The target is RuvA, a Holliday junction branch migration subunit from the Patescibacteria group: MISSLRGGLLRKKNSWIEVDVNGVGYGVNAPNGWISKLSLGQEIEVFTYMAVSENDISLYGLEKVEEVELFKLLISVSGIGPKSGILIFSDKSSQQIRQAIMEADVGFFEKIKGIGKKTAQRIIIDLKSKIGSQKEIDLKSEDVDWSQDELFMALVQLGFDKKEIRQAVAKVPEEVEKLEERIEWCLKVIR

The starting design is an 83-residue minibinder: SKKAERAERRRLMRLVRKMIRRLKRKIKAQKKRVARATDAVMAAGDYPDDSPEMVRPYRAKRLLNLLIRVSAILRKVLKRAKQ

The binder lays two helices across a largely helical site, where RuvA presents hydrophobic Leu158, Ile183 and Leu187 alongside acidic Glu150, Glu180 and Glu184. All structures and binding changes here are computed predictions, not laboratory measurements. Each mutant is built on the current lead, the best design so far. Residues belong to the binder unless assigned to the target.

## Mutant 1

What does K76R/V77I do to the second helix?

Result: Predicted affinity increases, and this becomes the current lead. Lys76 has no steady partner, whereas Arg76 forms a salt bridge with target Glu180, as does Arg80 in the shifted pose. Ile77 keeps valine's contact with target Glu184. The added charge pairing plausibly helps, though neither mutation is tested alone.

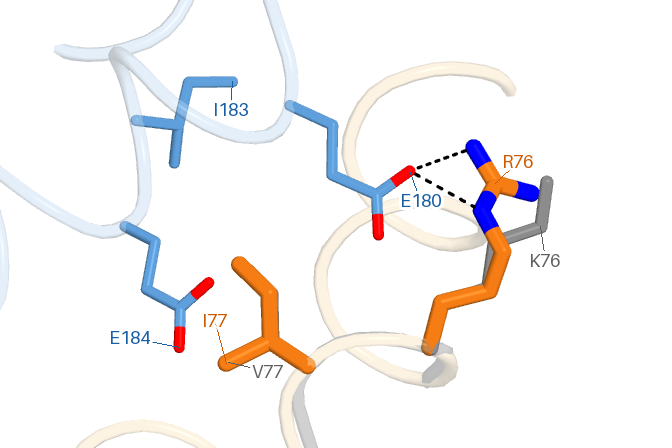
K76R and V77I (old side chains gray, new orange) beside target Glu180, Ile183 and Glu184 (blue). Here and below, any dashes link polar atoms that lie close in one sampled model; a bond that most other predictions lack is treated as absent in the text.

## Mutant 2

How does Y47L/L63F fare?

Result: The pair is predicted to be harmful. Loop position 47 has no steady contact either way, while Phe63 keeps leucine's contact with target Gln157 and adds target Val144. These contacts do not explain the loss.

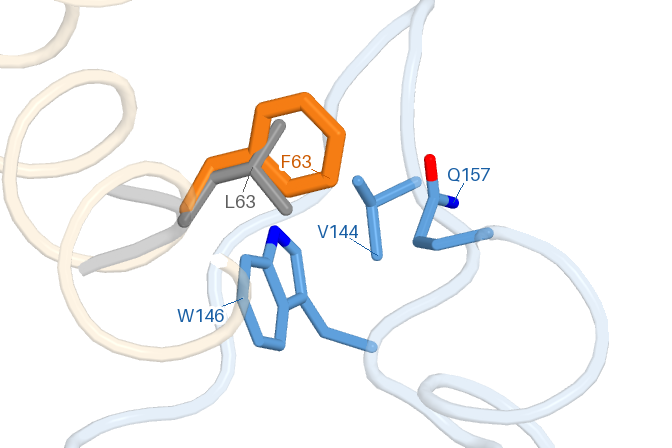
L63F near target Val144, Trp146 and Gln157.

## Mutant 3

What follows when K61E/R80L replaces two positive charges?

Result: Predicted affinity decreases sharply, and the binder cannot be placed reliably. Leucine cannot form Arg80's salt bridges to target Glu180 and Glu184. That is a likely cause, although reversing the charge of Lys61, which has no steady partner, may contribute.

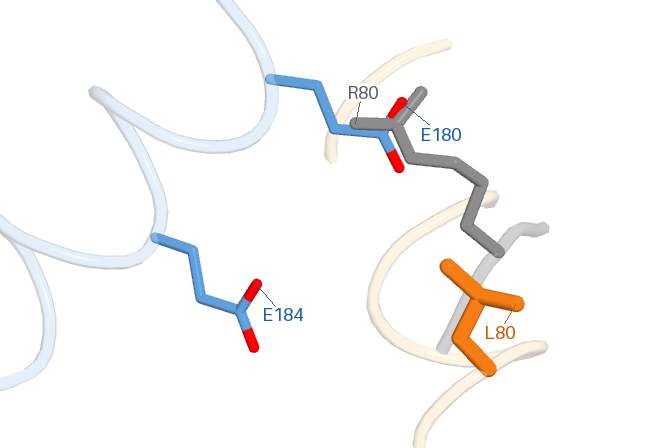
R80L with target Glu180 and Glu184.

## Mutant 4

What should we expect of R11E/L23F/D49L?

Result: Predicted affinity decreases. In the first helix, Arg11 hydrogen-bonds to the backbone of target Leu187, Lys188 and Ile190, and glutamate cannot donate such bonds. Phe23 adds target Gln157 to its contacts, and loop residue Leu49 newly reaches target Leu73, Arg98 and Ile131. The lost bonds may outweigh this extra packing.

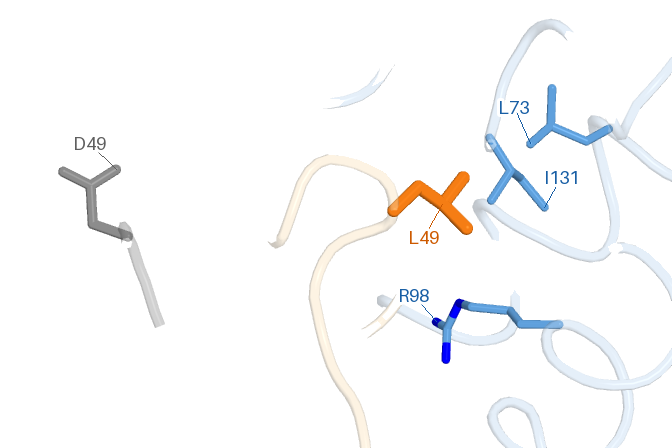
D49L beside target Leu73, Arg98 and Ile131.

## Mutant 5

How do the smaller side chains of L23S/M54V perform?

Result: They are predicted to be harmful. Leu23 rests against target Leu158, which serine scarcely reaches, so weaker hydrophobic packing may be responsible. However, position 54 also moves from grazing target Ile125 to meeting target Gln121, and Lys26 loses its hydrogen bond to target Gln157 as the binder shifts.

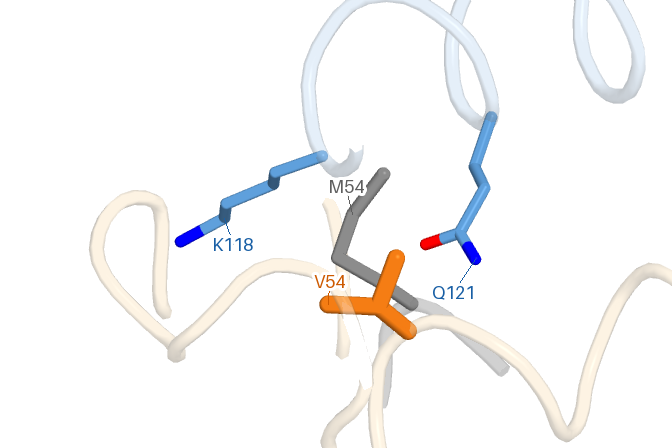
M54V near target Lys118 and Gln121.

## Mutant 6

Which way does K61E/R76L move the prediction?

Result: Predicted affinity falls. Leu76 only brushes target Glu180, where arginine makes a salt bridge, and position 61 has no steady contact before or after. This fits a preference for positive charge here, without separating the two mutations.

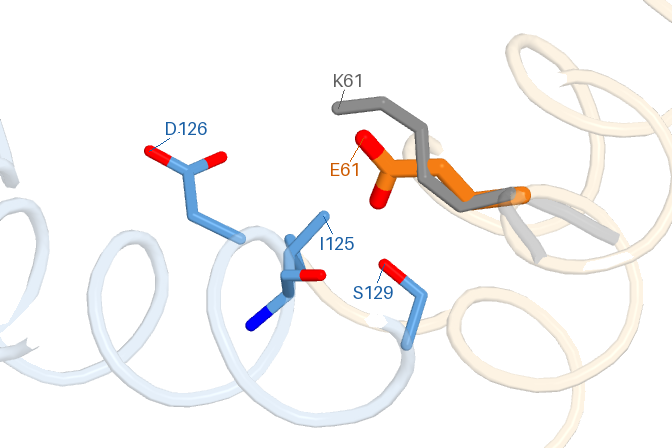
K61E with target Ile125, Asp126 and Ser129.

## Mutant 7

What about P48Y/R80N?

Result: This combination is predicted to be harmful. Loop position 48 stays out of steady contact. Short, neutral Asn80 loses the salt bridges to target Glu180 and Glu184, suggesting that polarity alone cannot replace arginine's charge and reach.

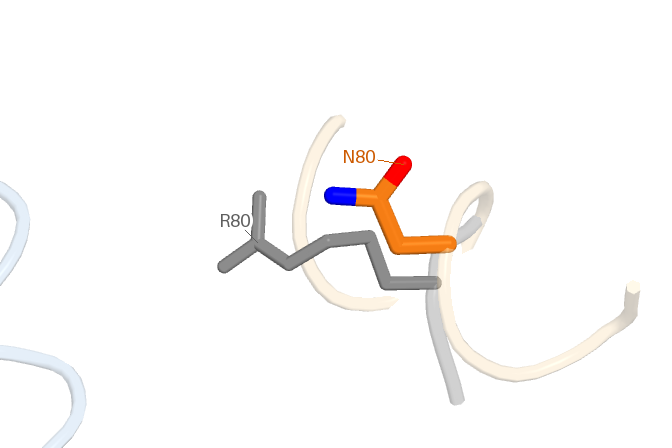
R80N, with no target residue near enough to draw.

## Mutant 8

How does the interface respond to Y47F/R62K?

Result: The changes are predicted to be harmless, but bring no gain and are not kept. Position 47 still lacks a partner. Lys62 lies against target Trp146 as arginine does, probably because both offer the ring a long, positively charged side chain.

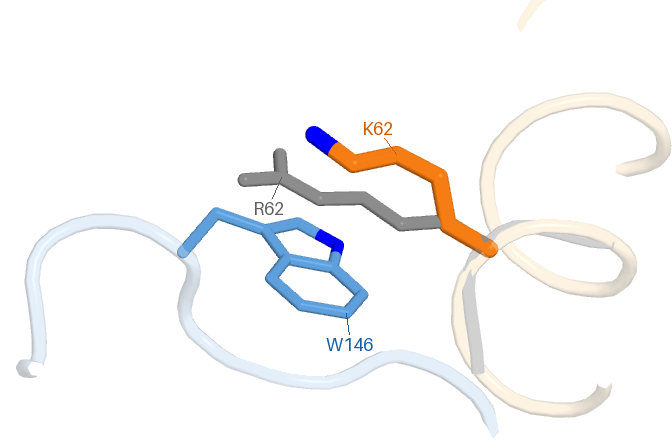
R62K beside target Trp146.

## Mutant 9

What comes of L15M/D49Y?

Result: Predicted affinity is about the same, so the current lead stays. Met15 preserves leucine's hydrophobic contact with target Leu187. Tyr49 only grazes target Ala104, so its ring apparently adds little.

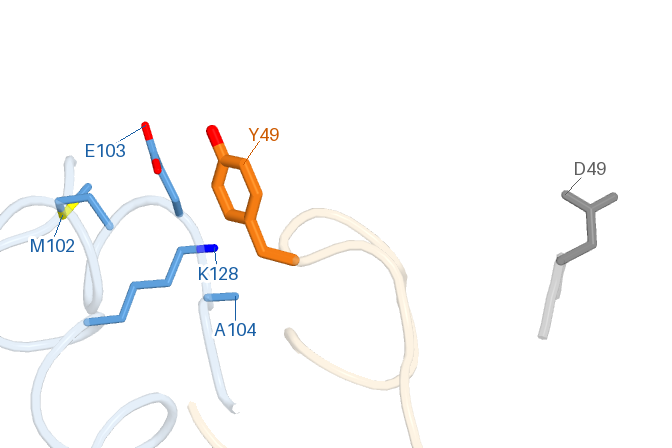
D49Y near target Met102, Glu103, Ala104 and Lys128.

## Mutant 10

What do the hydrophobic swaps L12M/M54F/V55I do?

Result: Predicted affinity holds steady, and none is carried forward. Met12 covers target Leu187 and Lys188 as leucine does, Phe54 gains packing against target Gln121 and Ile125, and position 55 remains unengaged. Losses elsewhere, including an Arg11 hydrogen bond, may offset the gain.

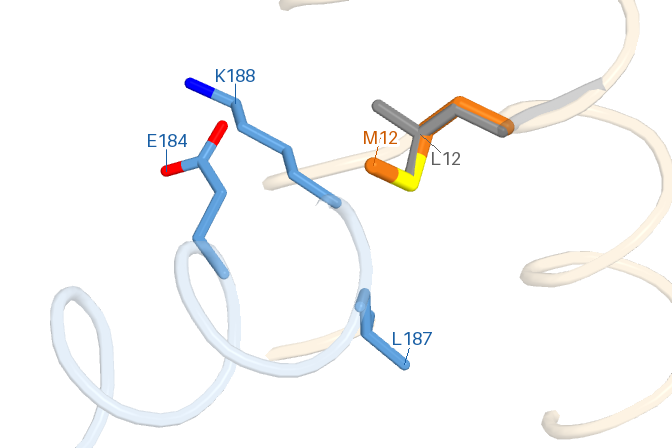
L12M with target Glu184, Leu187 and Lys188.

## Mutant 11

What happens when L23V/L66A shortens a leucine on each helix?

Result: Predicted affinity drops steeply, leaving no dependable binding arrangement. In the current lead, Leu23 meets target Leu158, and Leu66 meets target Trp146 and Met153. The smaller residues probably leave these hydrophobic surfaces poorly covered.

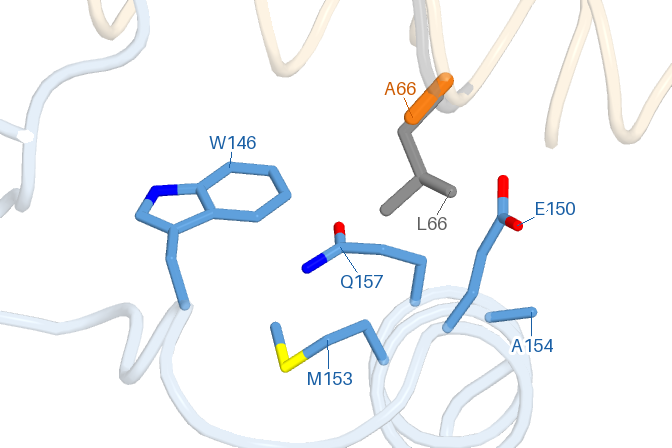
L66A, overlaid on the earlier pose, with target Trp146, Met153 and Ala154.

## Mutant 12

Where does L12I/R62V/I73W land?

Result: It is predicted to be very harmful, and the binder's position becomes uncertain. Ile73 normally nestles against target Leu179, Glu180 and Ile183, where tryptophan may be too bulky. The other mutations could also disturb Leu12's contact with target Leu187 or Arg62's with target Trp146.

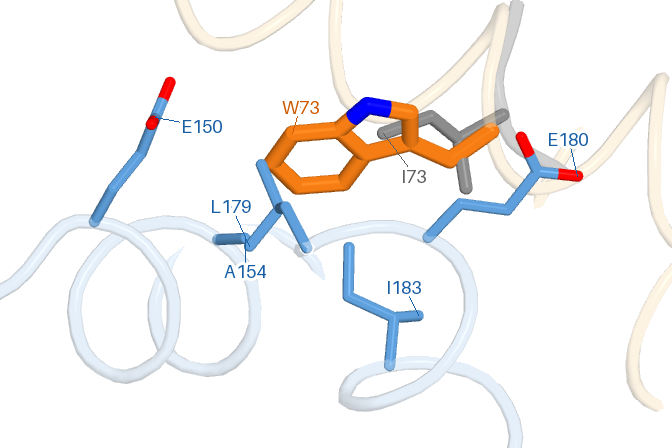
I73W, overlaid on the earlier pose, with target Leu179, Glu180 and Ile183.

## Mutant 13

How does the second helix take L66F/R69K?

Result: The pair is predicted to be helpful and joins the current lead. Phe66 retains leucine's contacts with target Trp146 and Met153 and adds target Glu150, Ala154 and Gln157. Lys69 keeps arginine's salt bridge to target Glu150. The ring's broader packing is the likelier explanation, though it is not isolated.

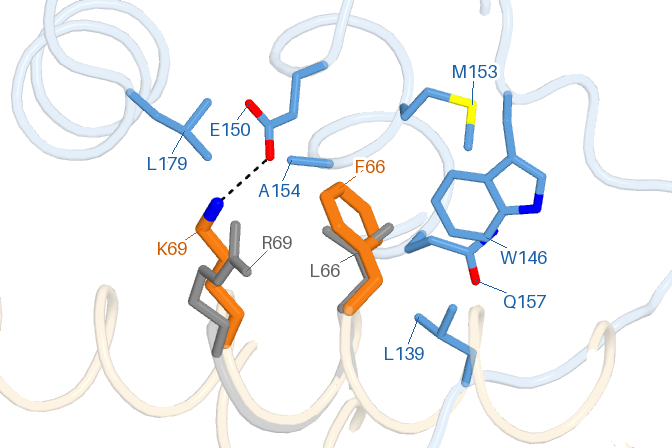
L66F and R69K among target Trp146, Glu150, Met153, Ala154 and Gln157.

## Mutant 14

What is the effect of M19G/L23I/D49G?

Result: Predicted affinity increases, and all three are carried forward. Gly19 gives up methionine's packing against target Leu158 and Phe160, Ile23 reaches target Gln157 as well as Leu158, and Gly49 skims target Ala104. The binder shifts, bringing Arg22 against target Gly159. Less bulk may let the first helix settle differently, but the contacts do not clearly explain the gain, and glycine usually destabilizes helices.

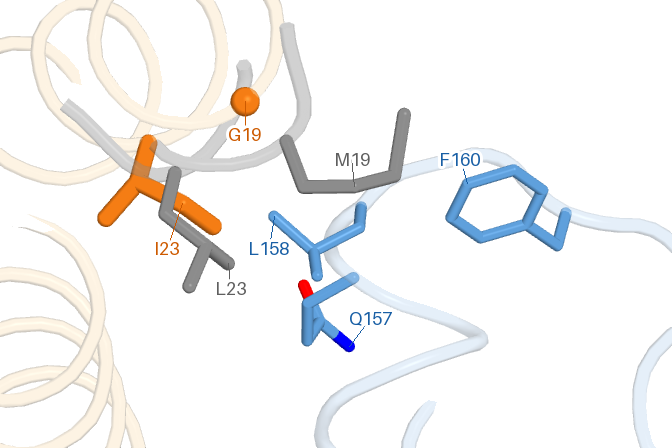
L23I and M19G beside target Gln157, Leu158 and Phe160.

## Mutant 15

How do the rings introduced by V16W/L63H fare?

Result: Predicted affinity decreases greatly. Trp16 leans on target Leu187, which valine hardly reaches, and His63 keeps leucine's contact with target Val144. Despite gains elsewhere, Leu12 loses target Leu187, and Arg11 loses its bond to target Ile190. Tryptophan may displace its neighbours, or polar histidine may suit a hydrophobic partner poorly.

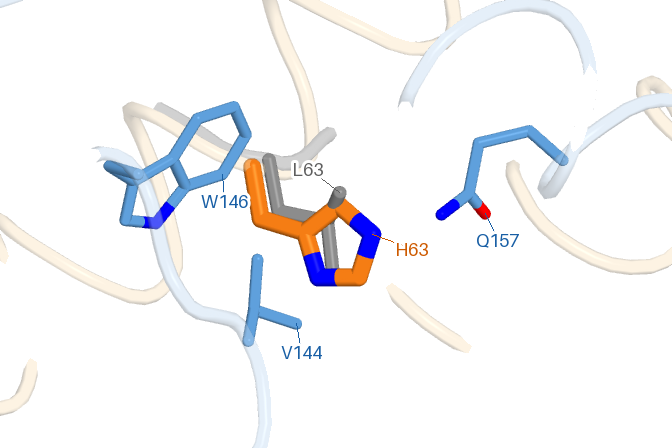
L63H near target Val144, Trp146 and Gln157.

## Mutant 16

What does T38Y/R62K bring?

Result: Predicted affinity is essentially unchanged, and the current lead stands. Where Thr38 makes only glancing contact, Tyr38 packs against target Ile125 and hydrogen-bonds to target Asp126. Lys62 keeps target Trp146 but loses arginine's contacts with target Gln134 and Ile137. The effects may cancel.

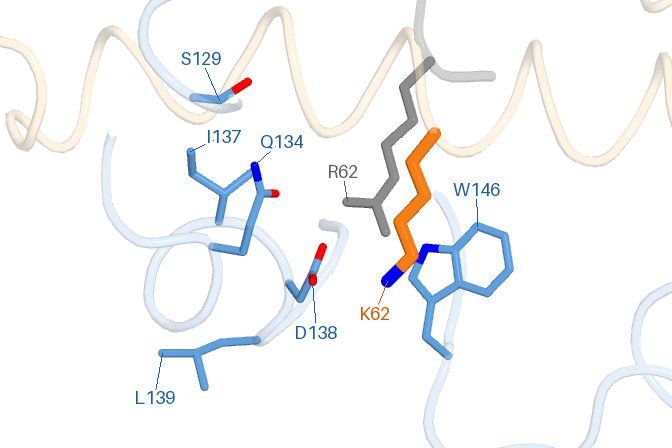
R62K with target Gln134, Ile137 and Trp146.

## What the predictions favor

The best design carries M19G/L23I/D49G/L66F/R69K/K76R/V77I, and its predicted binding is far better than the start's: SKKAERAERRRLMRLVRKGIRRIKRKIKAQKKRVARATDAVMAAGDYPGDSPEMVRPYRAKRLLNFLIKVSAILRRILKRAKQ

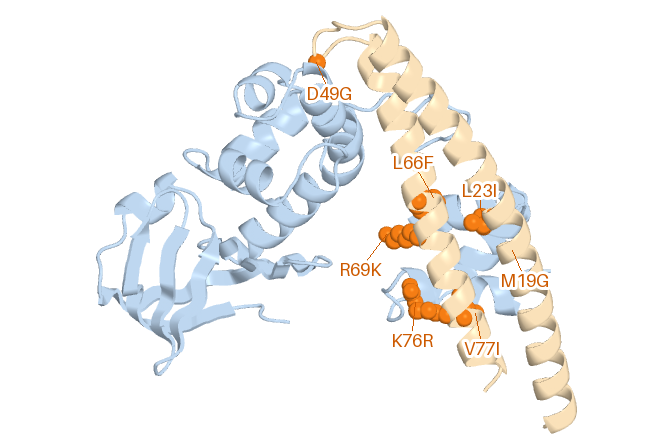
The final complex, with RuvA pale blue, the binder pale orange and changed side chains as orange spheres.

The predictions favor long, positive side chains facing RuvA's acidic residues: lysine or arginine at 69 for target Glu150, Arg76 for target Glu180, and Arg80 for target Glu180 and Glu184. Arg11 donates hydrogen bonds to the target backbone, and in the final complex Lys61 pairs with target Asp126. Either arginine or lysine serves at 62, against target Trp146.

They also favor hydrophobic residues of fitting size: Phe66 across target Trp146, Met153 and Ala154, Ile23 on target Leu158 (with glycine at 19), Ile73 against target Leu179 and Ile183, and leucine or methionine at 12 on target Leu187.

They disfavor designs that remove positive charge at 11, 61, 76 or 80, shrink 23 or 66, or put rings at 16, 63 or 73, although each warning rests on combined mutations. Extra contact alone, as seen at 38, 49 and 54, does not reliably raise predicted affinity.